# Reviewing antibody edits against a legume small auxin up regulated protein

An arginine in a loop near the N-terminus is the most distinctive feature of this site on a small auxin up regulated protein from Fabaceae. Nearby, a helical surface mixes hydrophobic side chains with a glutamine and two glutamates. The binder is an antibody Fv. Every structure and binding outcome here comes from computation, not experiment.

Target: MEEGGSRRGYVPVLVGTRKEDVEKIWVTIKAIQHLTIVELLEQSAKEYGYQNGVLKITCDADKFKTILHNISRK

Starting Fv: VH: EVQLVESGGGLVQPGGSLRLSCAASGFNIRTEAVTWVRQAPGKGLEWIGYIYLSDIVIYYASWAKSRSTISRDTSKNTVYLQMGSLRAEDMAVYYCARQLMDGDAYMDAWGQGTTVTVSS VL: AIRMTQSPSSFSASTGDRVTITCQASESIGKDLSWYQQKPGKAPKLLIYYADKLQSGVPSRFSGSGSGTDFTLTISSLQPEDFATYYCAQHGGILYSPAVFGGGTKVEIK

Co-folded model of the target and the binder:
């Protein structure tokens, strides 16, 4: 159940190639710990620095949604 | 088989620091959480902090935040705890544990602990 | 921060007794509660997760129940190897959540 910008069992991830144009995408806890997603988190941290308390992936949002879809089918 | 082995305990002086290692096998610390918990002699379990999603998520107990650093070396599958400004109350057995994060959180595998003694 | 209160802090029991240990959270935590057993000089061992799910390898005489703020660990027939200290712990399933242990319950031989 979603309430006040939080969602049980999900974490928000800011996704986008431009700092001003990010989309918030809700990712399950199971998916966020998948190695493919962890690698994207690591790459974004190396490129733009770590932002404490904020999960960010520097990736096209539609491409990221495709990655999430492929992970969930497996 | 999942296994965690703590090391680096020993005798330290008040005001000194500790650096503990948690060598993990049977799982990848890059994707699974590792937590640190301590237990003073005759006392209960006290959570210190954890590291998760590589080192993207590191979270500390409020009492530990100002003087603790949790870090990792992925190539050695090892997590570290550094703590400074040590006091008598920091004398404890220090444990690391795998913390599962699968809709729920719990510590399903624990190391045997490493003992830190703070001299008087 | 959420506080976890265990009771009793200790008690004596005999082999064969039905043992009940309680844990109370200062606010609702759903079923995000786990139980651990610790013997002297040993690391804690997971018994129960998600309030009532038995960890693999744990004897069926152990059971957990509860939801919200009140939780119970039950040992249906105490065995010699069950004399130990038991801890409950809350850790939300979300990122940036602290783990909180109860104070422990020591089960001693009568």
């Amino acid at each position: 159940m979603e309430e006040g910008g939080s969602r049980r069992g999900y974490v928000p991830v800011l996704v986008g190639t431009r700092k001003e144009d990010v989309e918030k995408i809700w990712v399950t806890i199971k998916a966020i710990q998948h190695l493919t997603i962890v690698e994207l988190l690591e790459q974004s941290a190396k490129e733009y620095g770590y932002q404490n308390g904020v999960l960010k992936i520097t990736c096209d949002a539609d491409k990221f949604k495709t990655i999430l879809h492929n992970i969930s089918r497996k | 088989e999942v296994q965690l082995v703590e090391s680096g305990g020993g005798l330290v002086q008040p005001g000194g620091s500790l650096r503990l290692s948690c060598a993990a096998s049977g799982f990848n610390i890059r994707t699974e959480a590792v937590t640190w918990v301590r237990q003073a002699p005759g006392k209960g379990l006290e959570w210190i902090g954890y590291i998760y999603l590589s080192d993207i998520v590191i979270y500390y107990a409020s009492w530990a935040k100002s003087r603790s650093t949790i870090s990792r070396d992925t190539s050695k599958n090892t997590v570290y705890l550094q703590m400074g400004s040590l006091r008598a109350e920091d004398m404890a057995v220090y444990y690391c544990a795998r913390q599962l994060m699968d809709g729920d959180a719990y510590m399903d595998a624990w190391g045997q602990g490493t003992t830190v003694t703070v001299s008087s | 921060a959420i506080r976890m209160t265990q009771s009793p802090s200790s008690f004596s029991a005999s082999t064969g007794d039905r043992v009940t240990i309680t844990c109370q959270a200062s606010e609702s935590i759903g079923k995000d509660l786990s139980w651990y057993q610790q013997k002297p000089g040993k690391a804690p061992k997971l018994l129960i997760y998600y309030a009532d799910k038995l960890q693999s390898g744990v004897p069926s005489r152990f059971s957990g129940s509860g939801s919200g703020t009140d939780f119970t660990l039950t040992i249906s027939s105490l065995q010699p190897e069950d004399f130990a200290t038991y801890y409950c712990a809350q850790h939300g399933g979300i990122l940036y959540s602290p783990a909180v242990f109860g104070g422990g319950t020591k089960v001693e031989i009568k």

Numbering is sequential along each chain. H: and L: mark the binder's heavy and light chains, and unprefixed residues are the target's. Each design is built on the baseline, the best design so far, and compared with it.

## H:Ser54His, H:Ile56Val and H:Met101Ser

In CDR-H2, H:Ser54 hydrogen-bonds to Glu42 and H:Ile56 rests on Leu41 and Tyr50. In CDR-H3, the H:Met101 backbone bonds to Gln33. This variant seems, in prediction, to bind far more weakly than the baseline. No reliable pose emerges, so crowding by histidine and lost packing from valine are only possibilities.

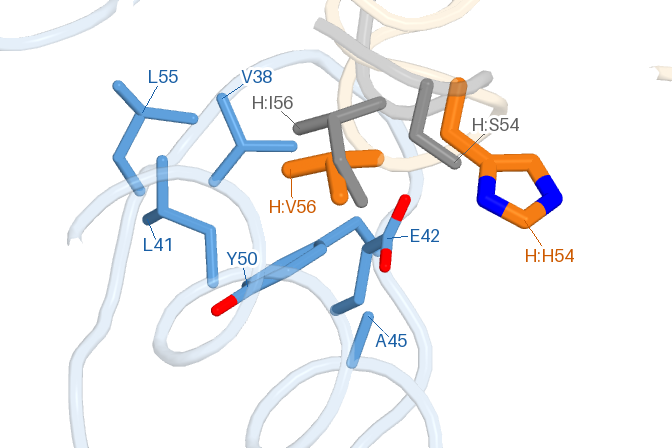
H:Ile56Val and H:Ser54His near Leu41, Glu42 and Tyr50, with old side chains gray, new ones orange and target residues blue. Each close-up shows one of several predicted models, with close polar atoms joined by dashes; the text goes by what most predictions agree on, which may be fewer bonds.

## H:Gly103Asp, H:Tyr106Arg and L:Ile94Tyr

Neither CDR-H3 residue makes a lasting contact, and L:Ile94 in CDR-L3 only grazes Ile29. Predicted affinity goes up, and all three edits enter the baseline.

L:Tyr94 lies against Ser6, Arg7 and Arg8, while the new heavy-chain residues still lack steady contacts. H:Asp102 gains a salt bridge with Lys30, and L:Gly93 a backbone hydrogen bond with Gly9. An aromatic face suits arginine side chains, making tyrosine a plausible contributor, though it is not tested alone.

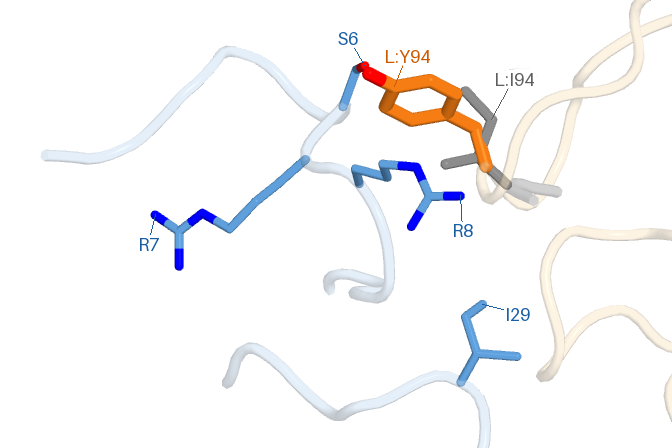
L:Ile94Tyr with Ser6, Arg7, Arg8 and Ile29.

## H:Arg30Leu, H:Asp102Met and L:Tyr94His

H:Arg30 in CDR-H1 leans on Leu35 and pairs with Glu42. H:Asp102 pairs with Lys30 and contacts Ile29 and Gln33, while L:Tyr94 covers Ser6 through Arg8. Introducing these edits sharply decreases predicted affinity. The complex is too uncertain to interpret, but removing two salt-bridging charges could be costly.

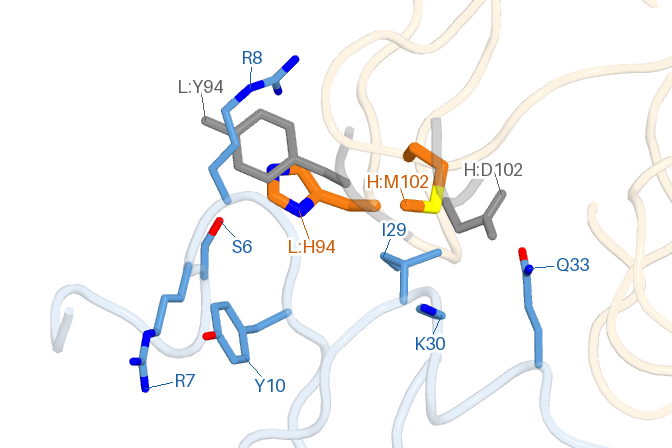
L:Tyr94His and H:Asp102Met with Arg7, Arg8, Lys30 and Gln33.

## H:Leu53Phe, L:Asp32Tyr and L:Tyr50Phe

H:Leu53 nestles among Ile32, Gln33 and Leu41. L:Asp32 in CDR-L1 forms a salt bridge with Arg8, which L:Tyr50 in CDR-L2 also touches. For this set, binding is expected to fall steeply. There is no dependable pose; Arg8 loses an acidic partner, and phenylalanine may fit poorly against the helices.

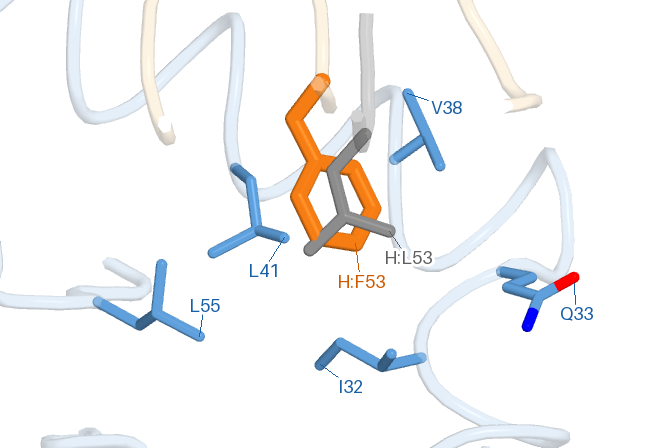
H:Leu53Phe with Ile32, Gln33 and Leu41.

## L:Leu95Arg and L:Tyr96His

L:Leu95 sits on Val11 and Leu55, and L:Tyr96 on Gly53. The variant appears to bind much less strongly than the baseline in the model, with no settled pose. Placing a charge on a hydrophobic patch is a likely penalty, although histidine may share the blame.

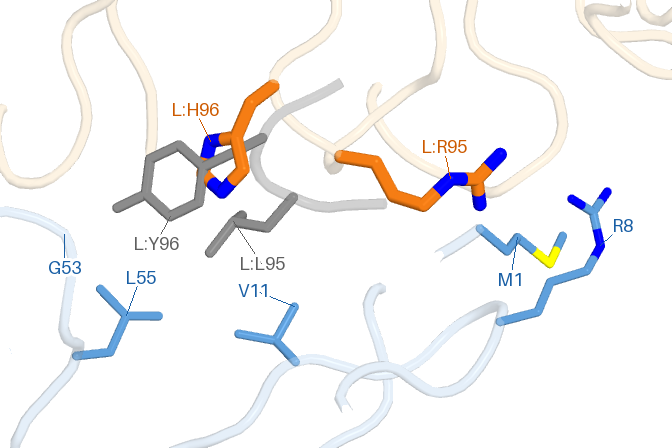
L:Leu95Arg and L:Tyr96His with Val11, Gly53 and Leu55.

## H:Arg30Ala, H:Val57Phe and L:Tyr94Gln

H:Arg30 engages Leu35 and Glu42, H:Val57 brushes Leu55, and L:Tyr94 lines Ser6 through Arg8. Computed affinity is far down, and the placement is unreliable. Changing positions H:30 and L:94 together again fares badly, perhaps because it weakens two separate anchors.

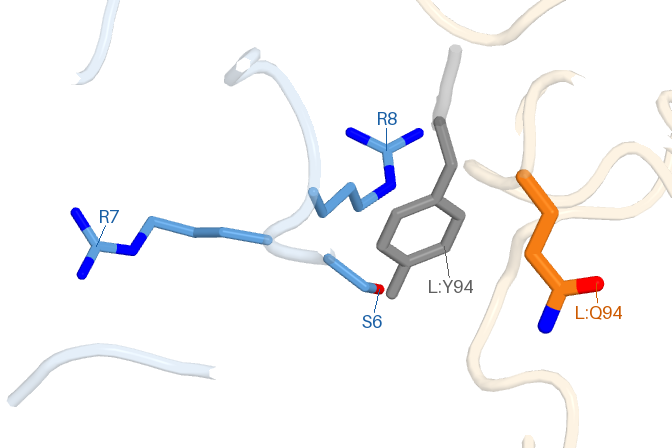
L:Tyr94Gln, laid onto the baseline's pose, with Ser6, Arg7 and Arg8.

## H:Tyr52Ser and L:Leu95Val

H:Tyr52 lies against Gln33 and hydrogen-bonds to it, while L:Leu95 contacts Val11 and Leu55. Introducing the pair greatly reduces predicted affinity. No trustworthy pose results, but both replacements are shorter and may leave gaps.

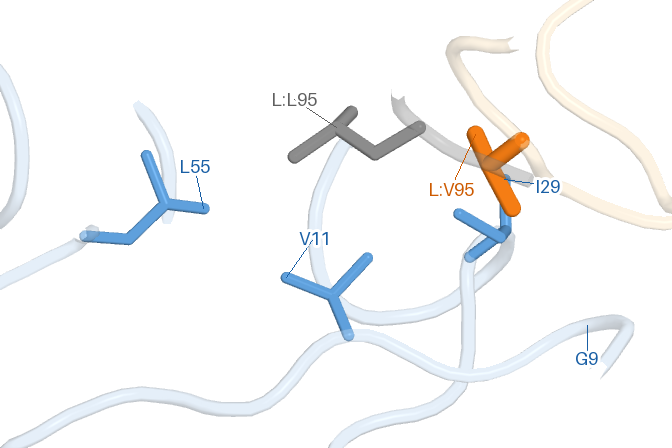
L:Leu95Val, laid onto the baseline's pose, with Val11, Ile29 and Leu55.

## L:Gly93Asp

L:Gly93 shares a backbone hydrogen bond with Gly9. For this single edit, the model expects binding to drop a long way.

Aspartate makes no steady contact, and neighboring L:Tyr94 loses its packing on Arg7 and Arg8. Despite the nearby arginines, a carboxylate here apparently disturbs the fit between the loops.

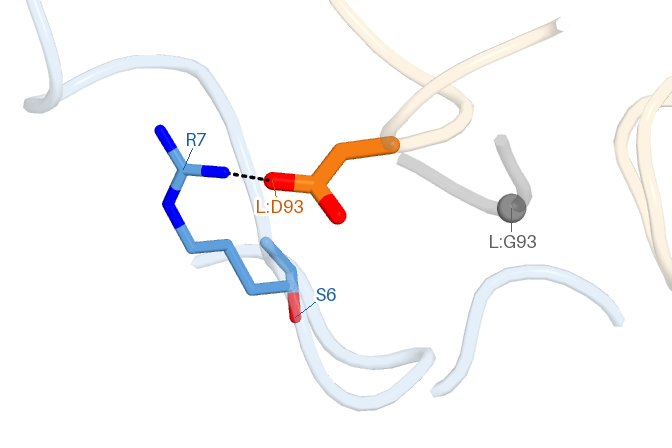
L:Gly93Asp near Ser6 and Arg7, with the old binder laid onto the new pose.

## H:Ser54Thr, H:Ile56Val and L:Asp32Asn

The original residues contact Glu42, the Leu41–Tyr50 patch and Arg8, respectively. Predicted binding looks far weaker than the baseline's, and the pose is unresolved. These edits are conservative, yet together they add a branch beside Glu42, trim a hydrophobic side chain and remove a charge, any of which could matter.

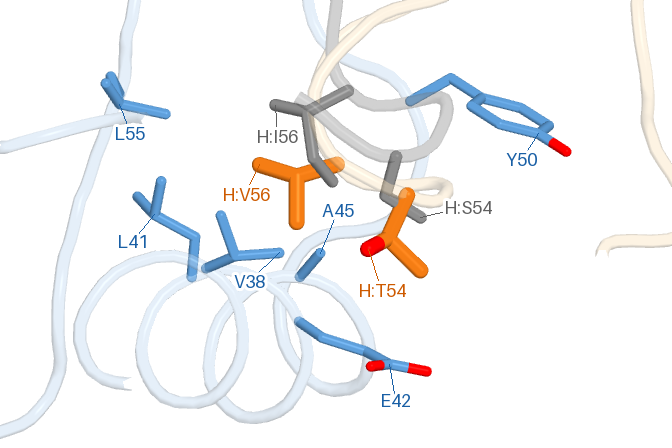
H:Ile56Val and H:Ser54Thr with Leu41, Glu42 and Tyr50.

## H:Arg30His and L:Leu95Ile

H:Arg30 touches Leu35 and pairs with Glu42, while L:Leu95 spans Val11 and Leu55. Modelled affinity goes down.

Histidine touches and hydrogen-bonds to Glu42, but the salt bridge and Leu35 contact disappear. Isoleucine keeps only Val11. Each preserves part of its predecessor's role, which may explain why the loss is milder than in other designs altering these positions.

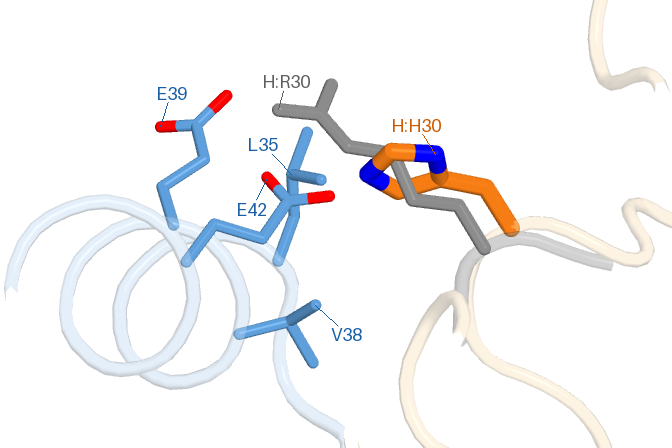
H:Arg30His with Leu35, Glu39 and Glu42.

## L:Gly93Leu

L:Gly93 meets the target through its backbone bond to Gly9. Introducing leucine increases predicted affinity, and the edit joins the baseline.

The bond survives, and the side chain packs against Arg8, Gly9 and Ile29, although H:Asp102 loses its Lys30 salt bridge. Leucine probably fills space that glycine leaves empty. The contrast with aspartate suggests that this space favors a nonpolar occupant.

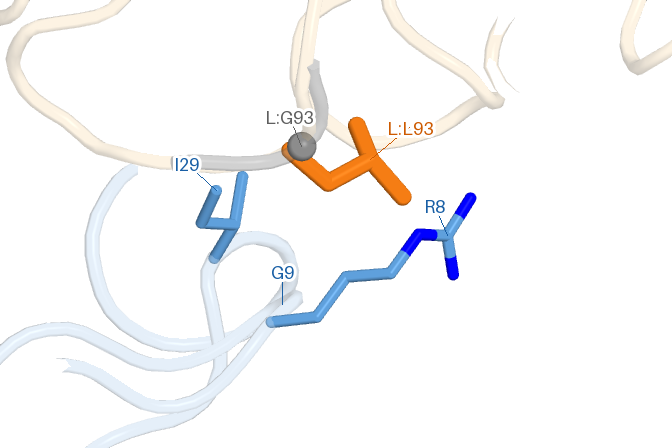
L:Gly93Leu with Arg8, Gly9 and Ile29.

## H:Ser54Tyr, H:Asp55Phe and H:Ile56Val

H:Ser54 bonds to Glu42, H:Asp55 skims Tyr50, and H:Ile56 rests on Leu41 and Tyr50. Here the model expects binding to fall markedly and finds no convincing pose. Two new rings may crowd CDR-H2, but every serine replacement so far comes with H:Ile56Val, so their effects cannot be separated.

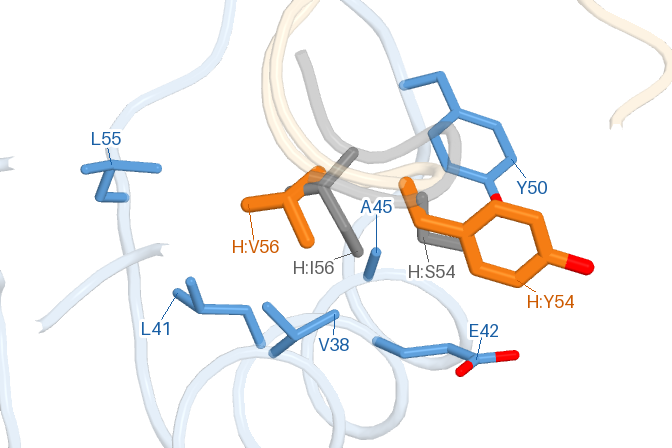
H:Ile56Val and H:Ser54Tyr with Leu41, Glu42 and Tyr50.

## H:Ile56Met, H:Ile58Trp and L:Tyr96Gln

H:Ile56 contacts Leu41 and Tyr50, and H:Ile58 just reaches Tyr50. L:Tyr96 lies on Gly53 and bonds to its backbone. This variant seems much weaker than the baseline in predicted binding.

Methionine exchanges Tyr50 for Glu42, tryptophan touches Asn52 with a backbone hydrogen bond, and glutamine finds no stable partner. H:Thr31 gains Gln33 and H:Leu53 trades Gln33 for Leu55, while H:Arg30 loses Leu35 and a salt bridge with Glu39. The heavy chain appears to shift, with new contacts failing to repay those lost.

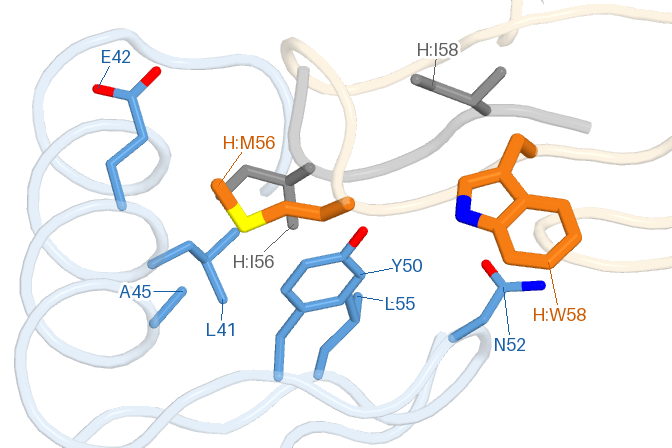
H:Ile56Met and H:Ile58Trp with Leu41, Glu42, Tyr50 and Asn52.

## H:Leu53Lys, H:Asp102Leu and L:Leu93Trp

H:Leu53 packs against Ile32 and Gln33, H:Asp102 lightly touches Lys30 and Gln33, and L:Leu93 fits against Arg8, Gly9 and Ile29. Computed affinity is steeply down, with no credible pose. Lysine brings charge to a largely nonpolar spot, and tryptophan may exceed the room available to leucine.

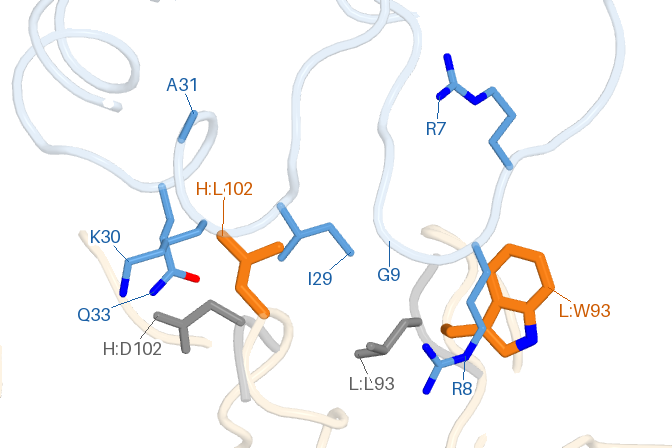
L:Leu93Trp and H:Asp102Leu, laid onto the baseline's pose, with Arg8, Gly9, Ile29 and Lys30.

## H:Tyr52Phe and H:Asp104His

H:Tyr52 packs on and hydrogen-bonds to Gln33, and H:Asp104 forms a salt bridge with Arg8. Introducing both edits raises predicted affinity, making this the new baseline.

Phenylalanine gives up the hydrogen bond but contacts Ile29 as well as Gln33, and histidine hydrogen-bonds to Arg8. H:Leu53 gains Leu41, while the H:Met101 and H:Asp103 backbones bond to Gln33 and Arg8, respectively. Better seating may outweigh the lost polar interactions, though neither edit is isolated. Alongside the serine design, this suggests that the ring at H:52 matters more than the hydroxyl.

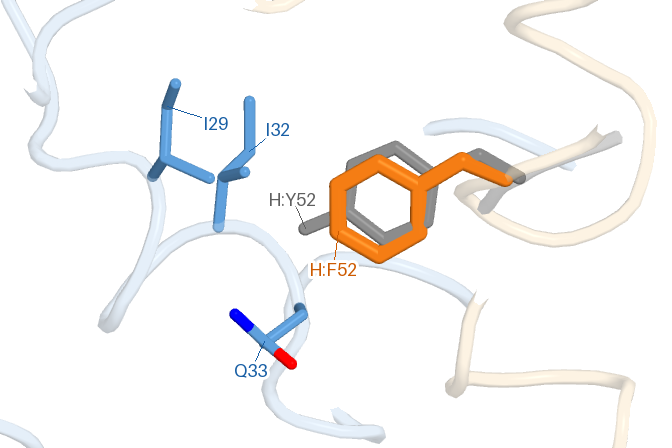
H:Tyr52Phe with Ile29, Ile32 and Gln33.

## H:Asp103Gly and L:Leu93Gly

H:Asp103 now pairs with Lys30 and bonds through its backbone to Arg8. L:Leu93 packs on Arg8 and Gly9 and keeps its backbone bond to Gly9. For these two reversions, the model expects binding to fall.

Both backbone bonds persist, but the side-chain contacts vanish, and H:Met101 and L:Leu95 lose Ile29. Backbone pairing alone seems insufficient to maintain the closer fit.

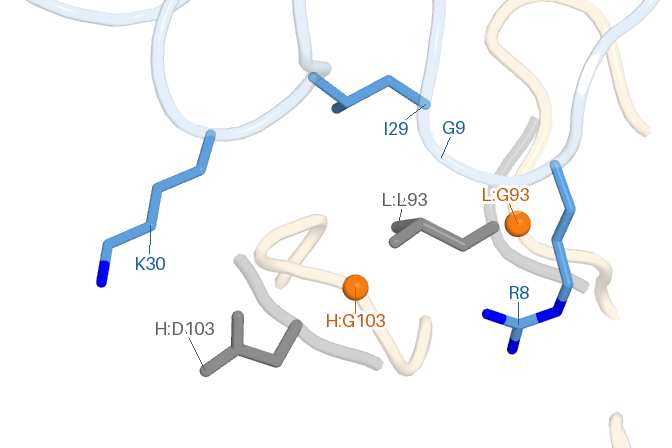
L:Leu93Gly and H:Asp103Gly with Arg8, Gly9, Ile29 and Lys30.

## What the predictions favor

The best design carries H:Tyr52Phe, H:Gly103Asp, H:Asp104His, H:Tyr106Arg, L:Gly93Leu and L:Ile94Tyr. It is predicted to bind far better than the start, with a confidently modelled interface.

Final Fv: VH: EVQLVESGGGLVQPGGSLRLSCAASGFNIRTEAVTWVRQAPGKGLEWIGYIFLSDIVIYYASWAKSRSTISRDTSKNTVYLQMGSLRAEDMAVYYCARQLMDDHARMDAWGQGTTVTVSS VL: AIRMTQSPSSFSASTGDRVTITCQASESIGKDLSWYQQKPGKAPKLLIYYADKLQSGVPSRFSGSGSGTDFTLTISSLQPEDFATYYCAQHGLYLYSPAVFGGGTKVEIK

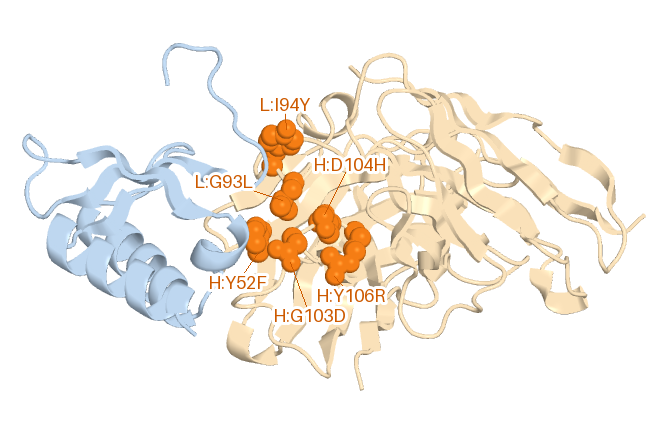
The whole final complex, with the target pale blue, the binder pale orange and side chains differing from the start as orange spheres.

At the arginine-bearing loop, the predictions favor surrounding Arg8 with an acid at L:32, tyrosines at L:50 and L:94, and hydrogen bonds from H:His104 and the H:Asp103 backbone. Leucine at L:93, the only improvement isolated by a single edit, adds packing while preserving the Gly9 backbone bond.

Along the helices, they favor arginine at H:30 for Glu39 and Glu42, a small hydroxyl side chain at H:54 for Glu42, and an acid at H:103 for Lys30. H:Thr31 covers Leu35 and Val38, while H:Phe52, H:Leu53, H:Ile56, H:Met101 and L:Leu95 supply nonpolar packing across Val11, Ile29, Ile32 and Leu41. L:Tyr96 bonds to the Gly53 backbone.

The clearest edit to avoid is aspartate at L:93. Evidence from combined edits also argues against charges at H:53 or L:95, shortening H:52, H:56 or L:95, adding bulk to CDR-H2 or going as large as tryptophan at L:93, and removing the charges at H:30 or L:32.